# A minibinder against mitochondrial glutaredoxin-related protein 5

A phenylalanine on one of the target's helices was the landmark of this site, with side chains from both helices of the starting binder gathered around it. The target was mitochondrial glutaredoxin-related protein 5 from Neoptera, and the binder was a 92-residue minibinder.

Target sequence: MSGKLILRQLLRQGIVAQRMPMFKRFESATTASGATNFNKDTLKQLVNTNKVVIFMKGNPEAPKCGFSNAVVQILRMHGVQYDAHDVLQSDELRQSIKEFSDWPTIPQVYINGEFVGGCDILLQMHQSGDLIEELKKVGIESILLKEADNKDNTKAD

Starting binder sequence: QSRRRRRREESELNMFISIIRAFEIFEDAMDDLLREIGRDRHASHHGDDDRDGDPDIRADIYKQLREFFDRAFDEFFRQFLRFLLFALLHKQ

Backbone model:
């Protein structure tokens, strides 16, 4: 399947799955964080708790920022399992993760414990196909790649 | 020829990515403003005054501005995805 066809499939799947409601910002969980333990060693452990870890405004079910929502949507298109941390629950976390990454904005995406970027970078990687490759490097097969393989044997032609 | 089209598409994408980065920075600054209002929250428990400086009124204004910006970004992001789809499917 050519790269154009794969990308068409990606966008179609995103559009079809986009029956989710427009971002409901008012359902918030209670504050969960203890707030004082976000030193460098703690953050290093946190970004290594899963192969993909993100820091966002809100949670994946209710993002509170359009850029955080875009990251969630991209990861959903790829079927990625990830840990998400809501920086609005802790001002200390928000400040500390920015210092840790030397990146001034939220959201932030980490793959295999390494900072990748924010919404802009993840979107660029999604468009270029680099995100599929980065996920492969850590043993994650994007569902977009699986669906392309299945369609090679079916009526896609 | 397809390399020339890909180079132009990469240039357009890079410009759009730069615009997204600028909006990310702006949105984070708006959140800082909302946090500044939250520091003044002990003054918002009740107010017997209707002044423009009331912390509750400021919080409402900034919340509305944040919601407007968030809606504007979601519309922009949706249009960007549609643009990517058309650029990849119809650029022949």
């Amino acid at each position: 399947m050519s790269g154009k066809l794969i990308l068409r499939q990606l966008l179609r799947q995103g559009i079809v799955a986009q029956r989710m409601p427009m971002f409901k910002r008012f359902e918030s969980a209670t504050t969960a964080s203890g707030a004082t333990n976000f030193n460098k060693d703690t953050l290093k452990q946190l970004v290594n708790t899963n192969k993909v870890v993100i820091f966002m405004k809100g949670n994946p079910e209710a993002p509170k920022c359009g850029f955080s929502n875009a990251v969630v949507q991209i990861l959903r298109m790829h079927g990625v399992q990830y840990d998400a941390h809501d920086v609005l629950q802790s001002d200390e976390l928000r400040q500390s993760i920015k210092e840790f990454s030397d990146w001034p904005t939220i959201p932030q995406v980490y793959i295999n414990g390494e900072f990748v970027g924010g919404c802009d970078i993840l979107l660029q990687m999604h468009q270029s196909g680099d995100l599929i490759e980065e996920l492969k490097k850590v043993g994650i097969e994007s569902i977009l790649l699986k669906e392309a393989d299945n369609k090679d044997n079916t009526k896609a032609d | 020829q397809s390399r020339r089209r890909r180079r132009r598409e990469e240039s357009e994408l890079n410009m759009f990515i730069s615009i997204i980065r600028a909006f990310e920075i702006f949105e984070d600054a708006m959140d800082d403003l909302l946090r500044e209002i939250g520091r003044d929250r002990h003054a918002s428990h009740h107010g017997d005054d209707d002044r423009d400086g009331d912390p509750d009124i400021r919080a409402d204004i900034y919340k509305q501005l944040r919601e407007f910006f968030d809606r504007a970004f979601d519309e922009f992001f949706r249009q960007f995805l549609r643009f990517l789809l058309f650029a990849l499917l119809h650029k022949q």

That landmark was the target's Phe67. Toward one end of the site, the target's Lys57, Arg94 and Lys98 met acidic residues on the binder's first helix. Toward the other, a target helix carrying Cys119, Asp120, Leu123 and Gln127 met mostly hydrophobic binder side chains.

All structures and effects on binding described here were computed, and none was measured. Each variant added mutations to the working design, the best binder up to that point, and was compared with it.

## The acidic face of the first helix

E24A+E27D shortened two binder glutamates. Glu24 had rested against the target's Phe67, Thr105 and Cys119, hydrogen bonding to the Cys119 backbone close to the like-charged Asp120. Glu27 had formed a salt bridge with the target's Lys57 and touched Cys65 and Phe67. The variant ranked far lower and was dropped. It could not be placed reliably on the target, so its contacts were unknown. Lost polar interactions were a plausible cause, but the two mutations' effects could not be separated.

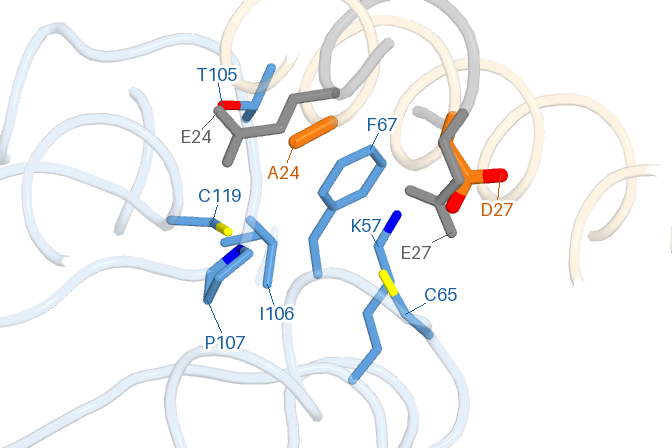
E24A+E27D overlaid on the earlier pose near target Lys57, Phe67, Thr105 and Cys119, with old side chains gray, new ones orange and target residues blue. Throughout, dashed lines are the polar contacts of just the one model drawn; the text follows the consensus of the predictions, so the two can differ.

D28E+L89D lengthened the binder's Asp28, which had paired with the target's Lys57, Arg94 and Lys98 and touched Thr105, and replaced Leu89, which had no lasting contact. Predicted affinity rose, and both mutations entered the working design. In a shifted pose, Glu28 kept those partners and also packed against Lys98, while Asp89 stayed off the interface. The longer acid may have reached the basic patch more comfortably, although it was never tested alone.

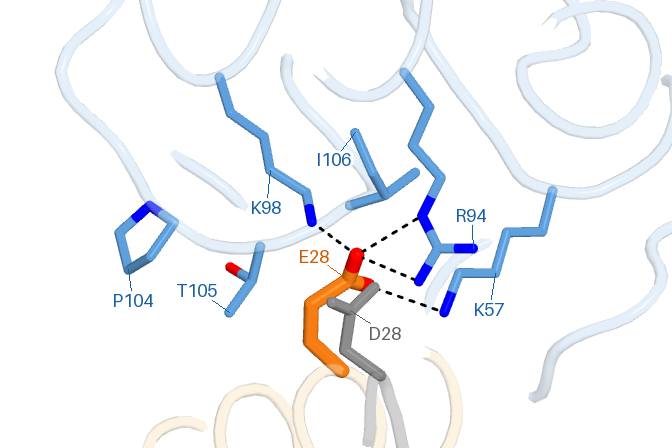
D28E beside target Lys57, Arg94, Lys98 and Thr105.

## The hydrophobic face and its margins

F77K put a charge on the binder's second helix, where Phe77 had leaned on the target's Ala70. It scored below the working design, so phenylalanine stayed. Lys77 lay against the target's Gly66 instead, the binder moved, and its Glu27 lost contact with the target's Cys65. This uncharged surface probably suited an aromatic ring better than a lysine with no acidic partner.

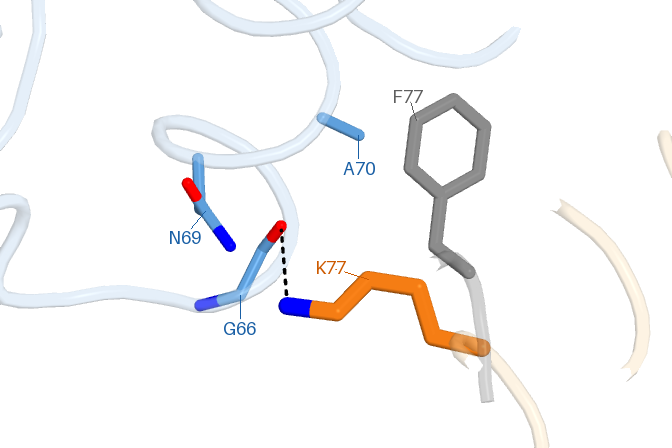
F77K near target Gly66, Asn69 and Ala70, with the old binder overlaid on the new pose.

L13I changed the branching of the binder's Leu13, which had touched the target's Gln127. The predicted effect was about neutral, and the mutation was not kept. Ile13 reached the same glutamine despite a change in pose, suggesting that this edge accepted either shape.

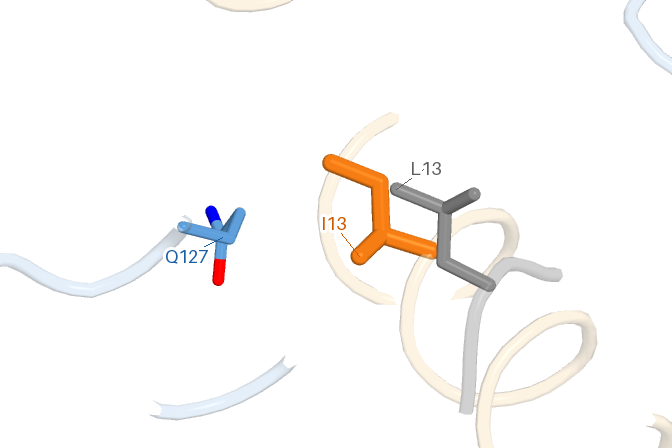
L13I beside target Gln127, with the old binder overlaid on the new pose.

R66F+L88Y replaced the binder's Arg66, which had sat near the like-charged target Lys57, and Leu88, which then had no regular partner. The variant ranked about level with the working design and was set aside. Neither new ring settled on the target. The binder shifted, its Glu27 leaving the target's Cys65 and its Phe73 leaving Gly66, which may have offset any relief of repulsion.

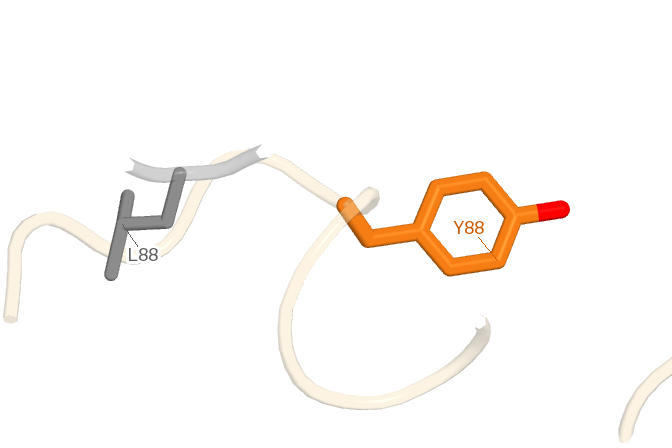
L88Y with the old binder overlaid on the new pose and no target residue near enough to draw.

I20M altered the binder's Ile20, which had nestled against the target's Phe67 and Asp120. Predicted affinity fell, and isoleucine was retained. Met20 additionally reached the target's Cys119 and Leu123, but the pose changed and the binder's Glu24 lost a hydrogen bond it had by then formed with the Asp120 backbone. The longer side chain may have bought its extra packing by displacing that neighbor.

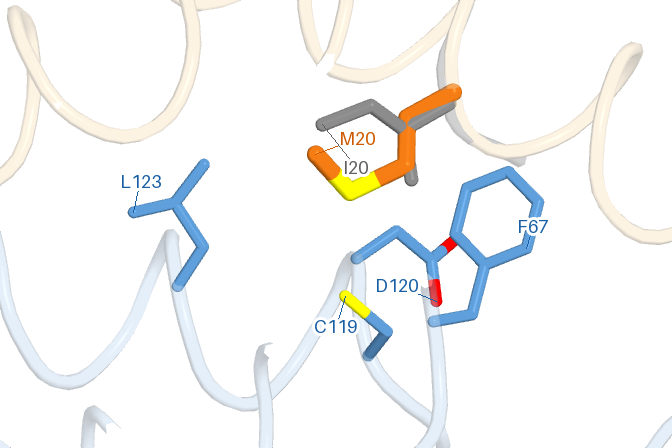
I20M among target Phe67, Cys119, Asp120 and Leu123.

E10G removed the side chain of the binder's Glu10, which had made no persistent contact. Predicted affinity was essentially unchanged, and the working design stood. The pose moved, but Gly10 was likewise unengaged. Glycine tends to weaken helices, though no such cost was evident here.

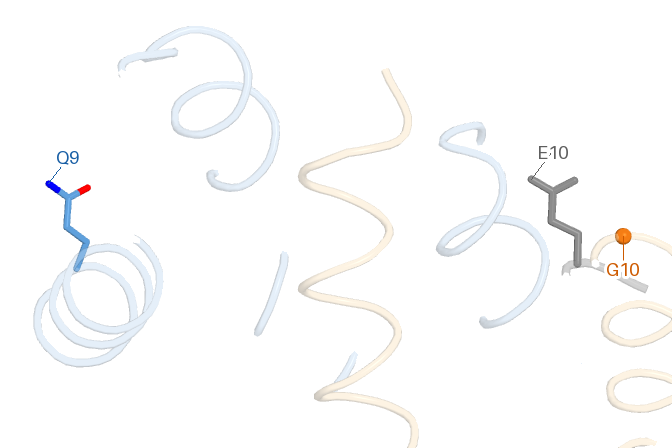
E10G with target Gln9.

I20T+F73Y introduced a hydroxyl on each binder helix. Ile20 had contacted the target's Phe67 and Asp120, and Phe73 had started out against its Gly66 and Phe67. The pair scored above the working design and was carried forward. Thr20 kept its predecessor's partners and added Cys119, while Tyr73 only grazed Phe67. As the binder resettled, its Phe16 met the target's Leu123, and its Leu84 gained contact with Met77 and a backbone hydrogen bond to His126. The benefit may have come from this wider seating, and neither mutation could be credited alone.

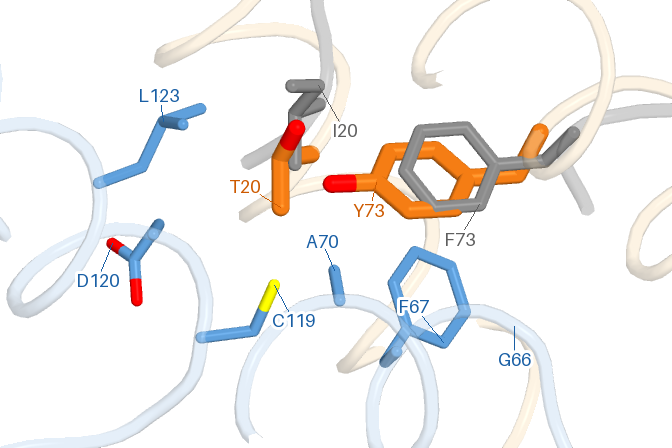
I20T+F73Y near target Gly66, Phe67, Cys119 and Asp120.

## Along the second helix

L88R changed the binder's Leu88, which in the current pose had come to lie against the target's Ile132 and Leu144. The variant ranked higher and became the working design. Arg88 packed against the target's Lys4, and the binder's Arg35 gained packing on the target's Arg94 as the pose adjusted. Both contacts brought positive charges together, so they offered no clear explanation for the gain.

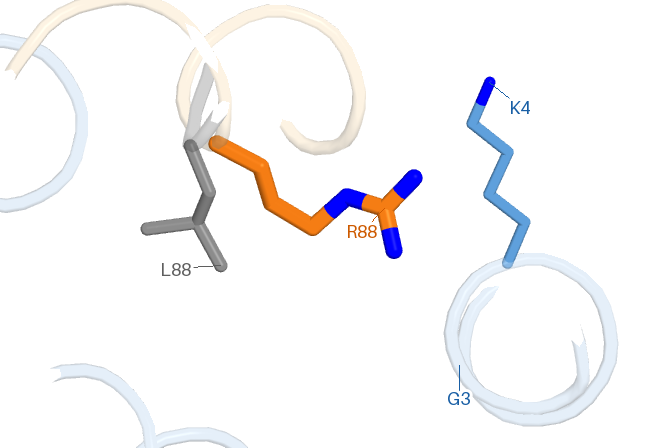
L88R near target Gly3 and Lys4, with the old binder overlaid on the new pose.

Y73F+L81M reverted the binder's Tyr73, by now hydrogen bonded to the backbone of the target's Gly66, and replaced Leu81, which had touched the target's Leu11. The predicted effect was negative, and neither mutation was adopted. Met81 still met Leu11, whereas Phe73 held no stable contact. Losing the hydroxyl's bond was the likelier cause, though methionine could have contributed.

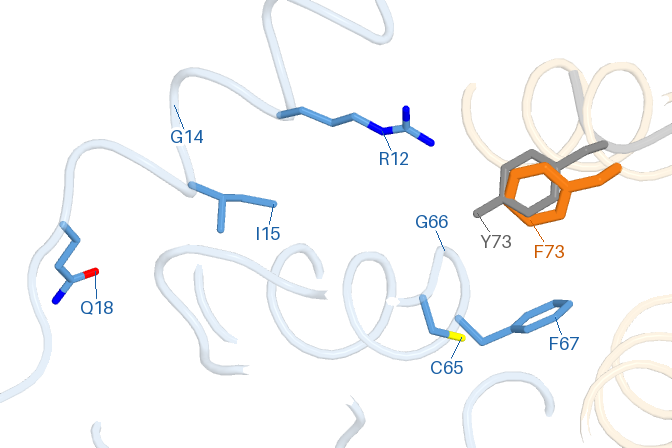
Y73F near target Ile15, Cys65, Gly66 and Phe67.

F26I+D74M changed the binder's Phe26 on the first helix and Asp74 on the second, neither of which had consistently touched the target. Predicted affinity fell sharply, and the variant was discarded. The pose moved, but the replacements also stayed clear, so direct contacts did not explain the loss. A change in how the binder's helices packed together was one possibility.

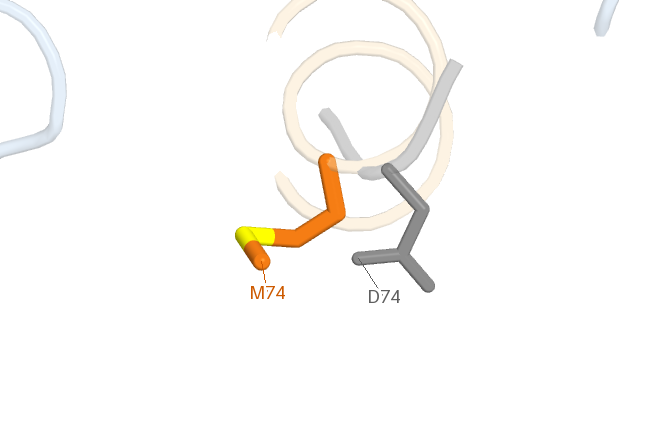
D74M with the old binder overlaid on the new pose and no target residue within drawing range.

## The basic patch and the backbone at Cys119

D31S+L65Q replaced the binder's Asp31, which had formed salt bridges with the target's Lys57 and Arg94, and Leu65, which had no sustained contact. This variant scored far below the working design and was not kept. No dependable bound arrangement emerged. Serine's lack of charge was a likely cause, but this pair alone could not establish it.

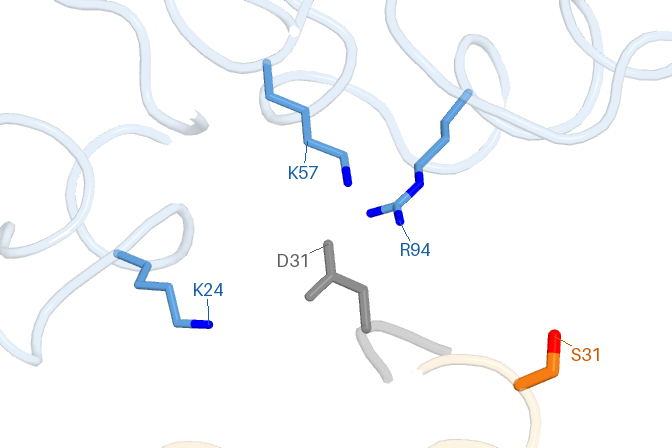
D31S from the double variant, overlaid on the earlier pose near target Lys24, Lys57 and Arg94.

D31S by itself removed the same salt-bridging acid while leaving the binder's Leu65 intact. It ranked far lower, and aspartate stayed. The binder's placement was again uncertain, showing that this mutation was sufficient for a large predicted loss. The target's Lys57 and Arg94 apparently needed a countercharge here that a hydroxyl could not supply.

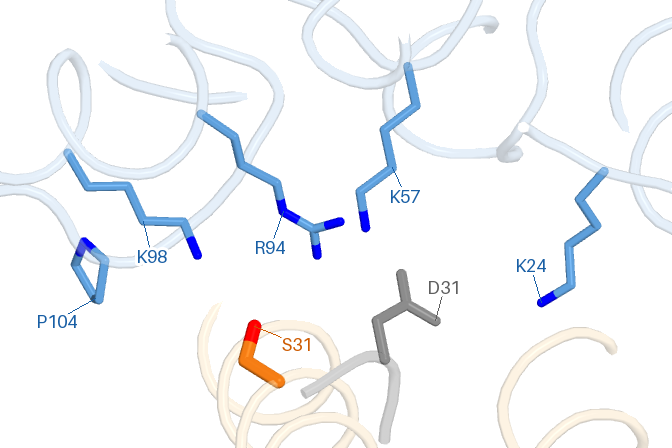
D31S alone, overlaid on the earlier pose near target Lys57, Arg94 and Lys98.

E24T shortened and neutralized the binder's Glu24, which had touched the target's Phe67, Thr105 and Cys119 and hydrogen bonded to the backbone of Cys119 and Asp120. The predicted effect was strongly negative, so glutamate remained. Thr24 still touched Phe67 and Thr105 but lost the backbone bonds. Elsewhere, the binder's Arg21 lost its hydrogen bond to the target's Thr105, and new packing by the binder's Ile25 and Tyr73 did not compensate. Backbone amides at the start of a helix often welcome a carboxylate, which probably outweighed repulsion from the target's Asp120.

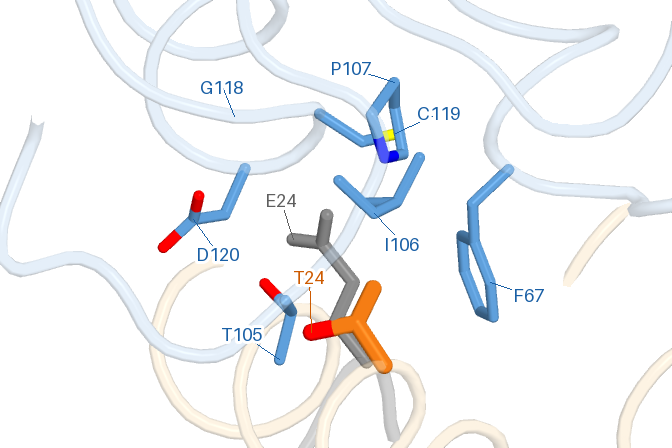
E24T among target Phe67, Thr105, Cys119 and Asp120.

L13I+D31S combined mutations at the binder's Leu13, beside the target's Gln127, and Asp31, paired with the target's Lys57 and Arg94. Predicted affinity fell steeply, and the working design was left as it was. The variant had no trustworthy pose. The result matched the single mutations, with the roughly neutral L13I unable to make up for the missing acid.

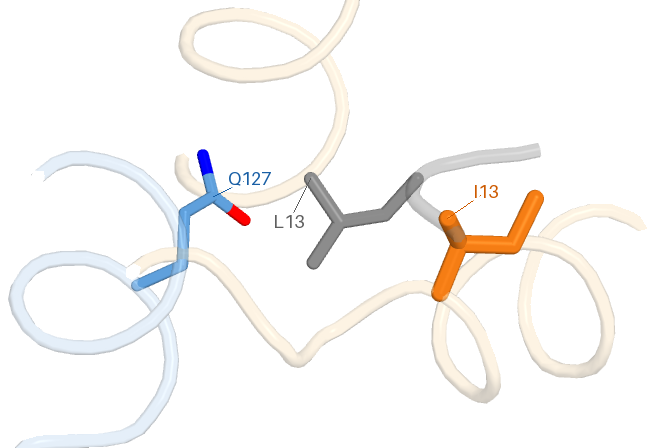
L13I from the double variant, overlaid on the earlier pose beside target Gln127.

## What the site favored

The best design carried I20T+D28E+F73Y+L88R+L89D. It ranked far higher than the start, and its interface was predicted with confidence.

Final binder sequence: QSRRRRRREESELNMFISITRAFEIFEEAMDDLLREIGRDRHASHHGDDDRDGDPDIRADIYKQLREFFDRAYDEFFRQFLRFLLFARDHKQ

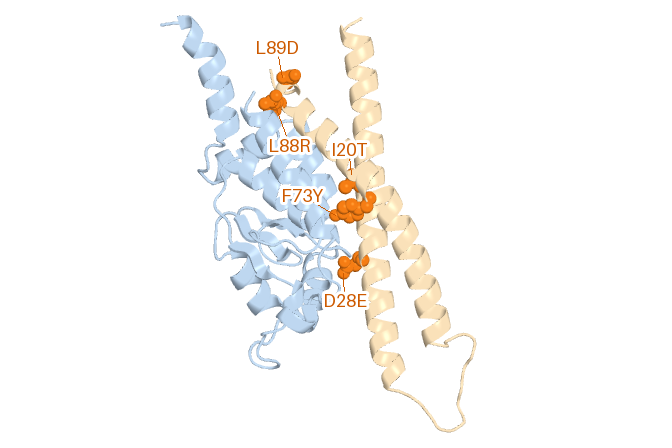
The final complex, with the target pale blue, the binder pale orange and side chains that differ from the start shown as orange spheres.

The predictions most clearly favored two acids on the binder's first helix: Glu24, reaching the target's backbone at Cys119 and Asp120, and Asp31, facing its Lys57 and Arg94. Glutamate at binder position 28 also suited the basic patch, though that evidence came from a paired change.

Around the target's Phe67, the preferred binder kept an aromatic Phe77 and combined a small Thr20 with a hydrogen-bonding Tyr73. At the margins, arginine was favored over leucine at binder position 88 for unclear reasons, and position 13 accepted leucine or isoleucine.

The predictions argued against short neutral side chains at binder positions 24 and 31, methionine at 20 and lysine at 77. They also gave reason for care away from the interface, since F26I+D74M was very costly even though neither position held a contact with the target.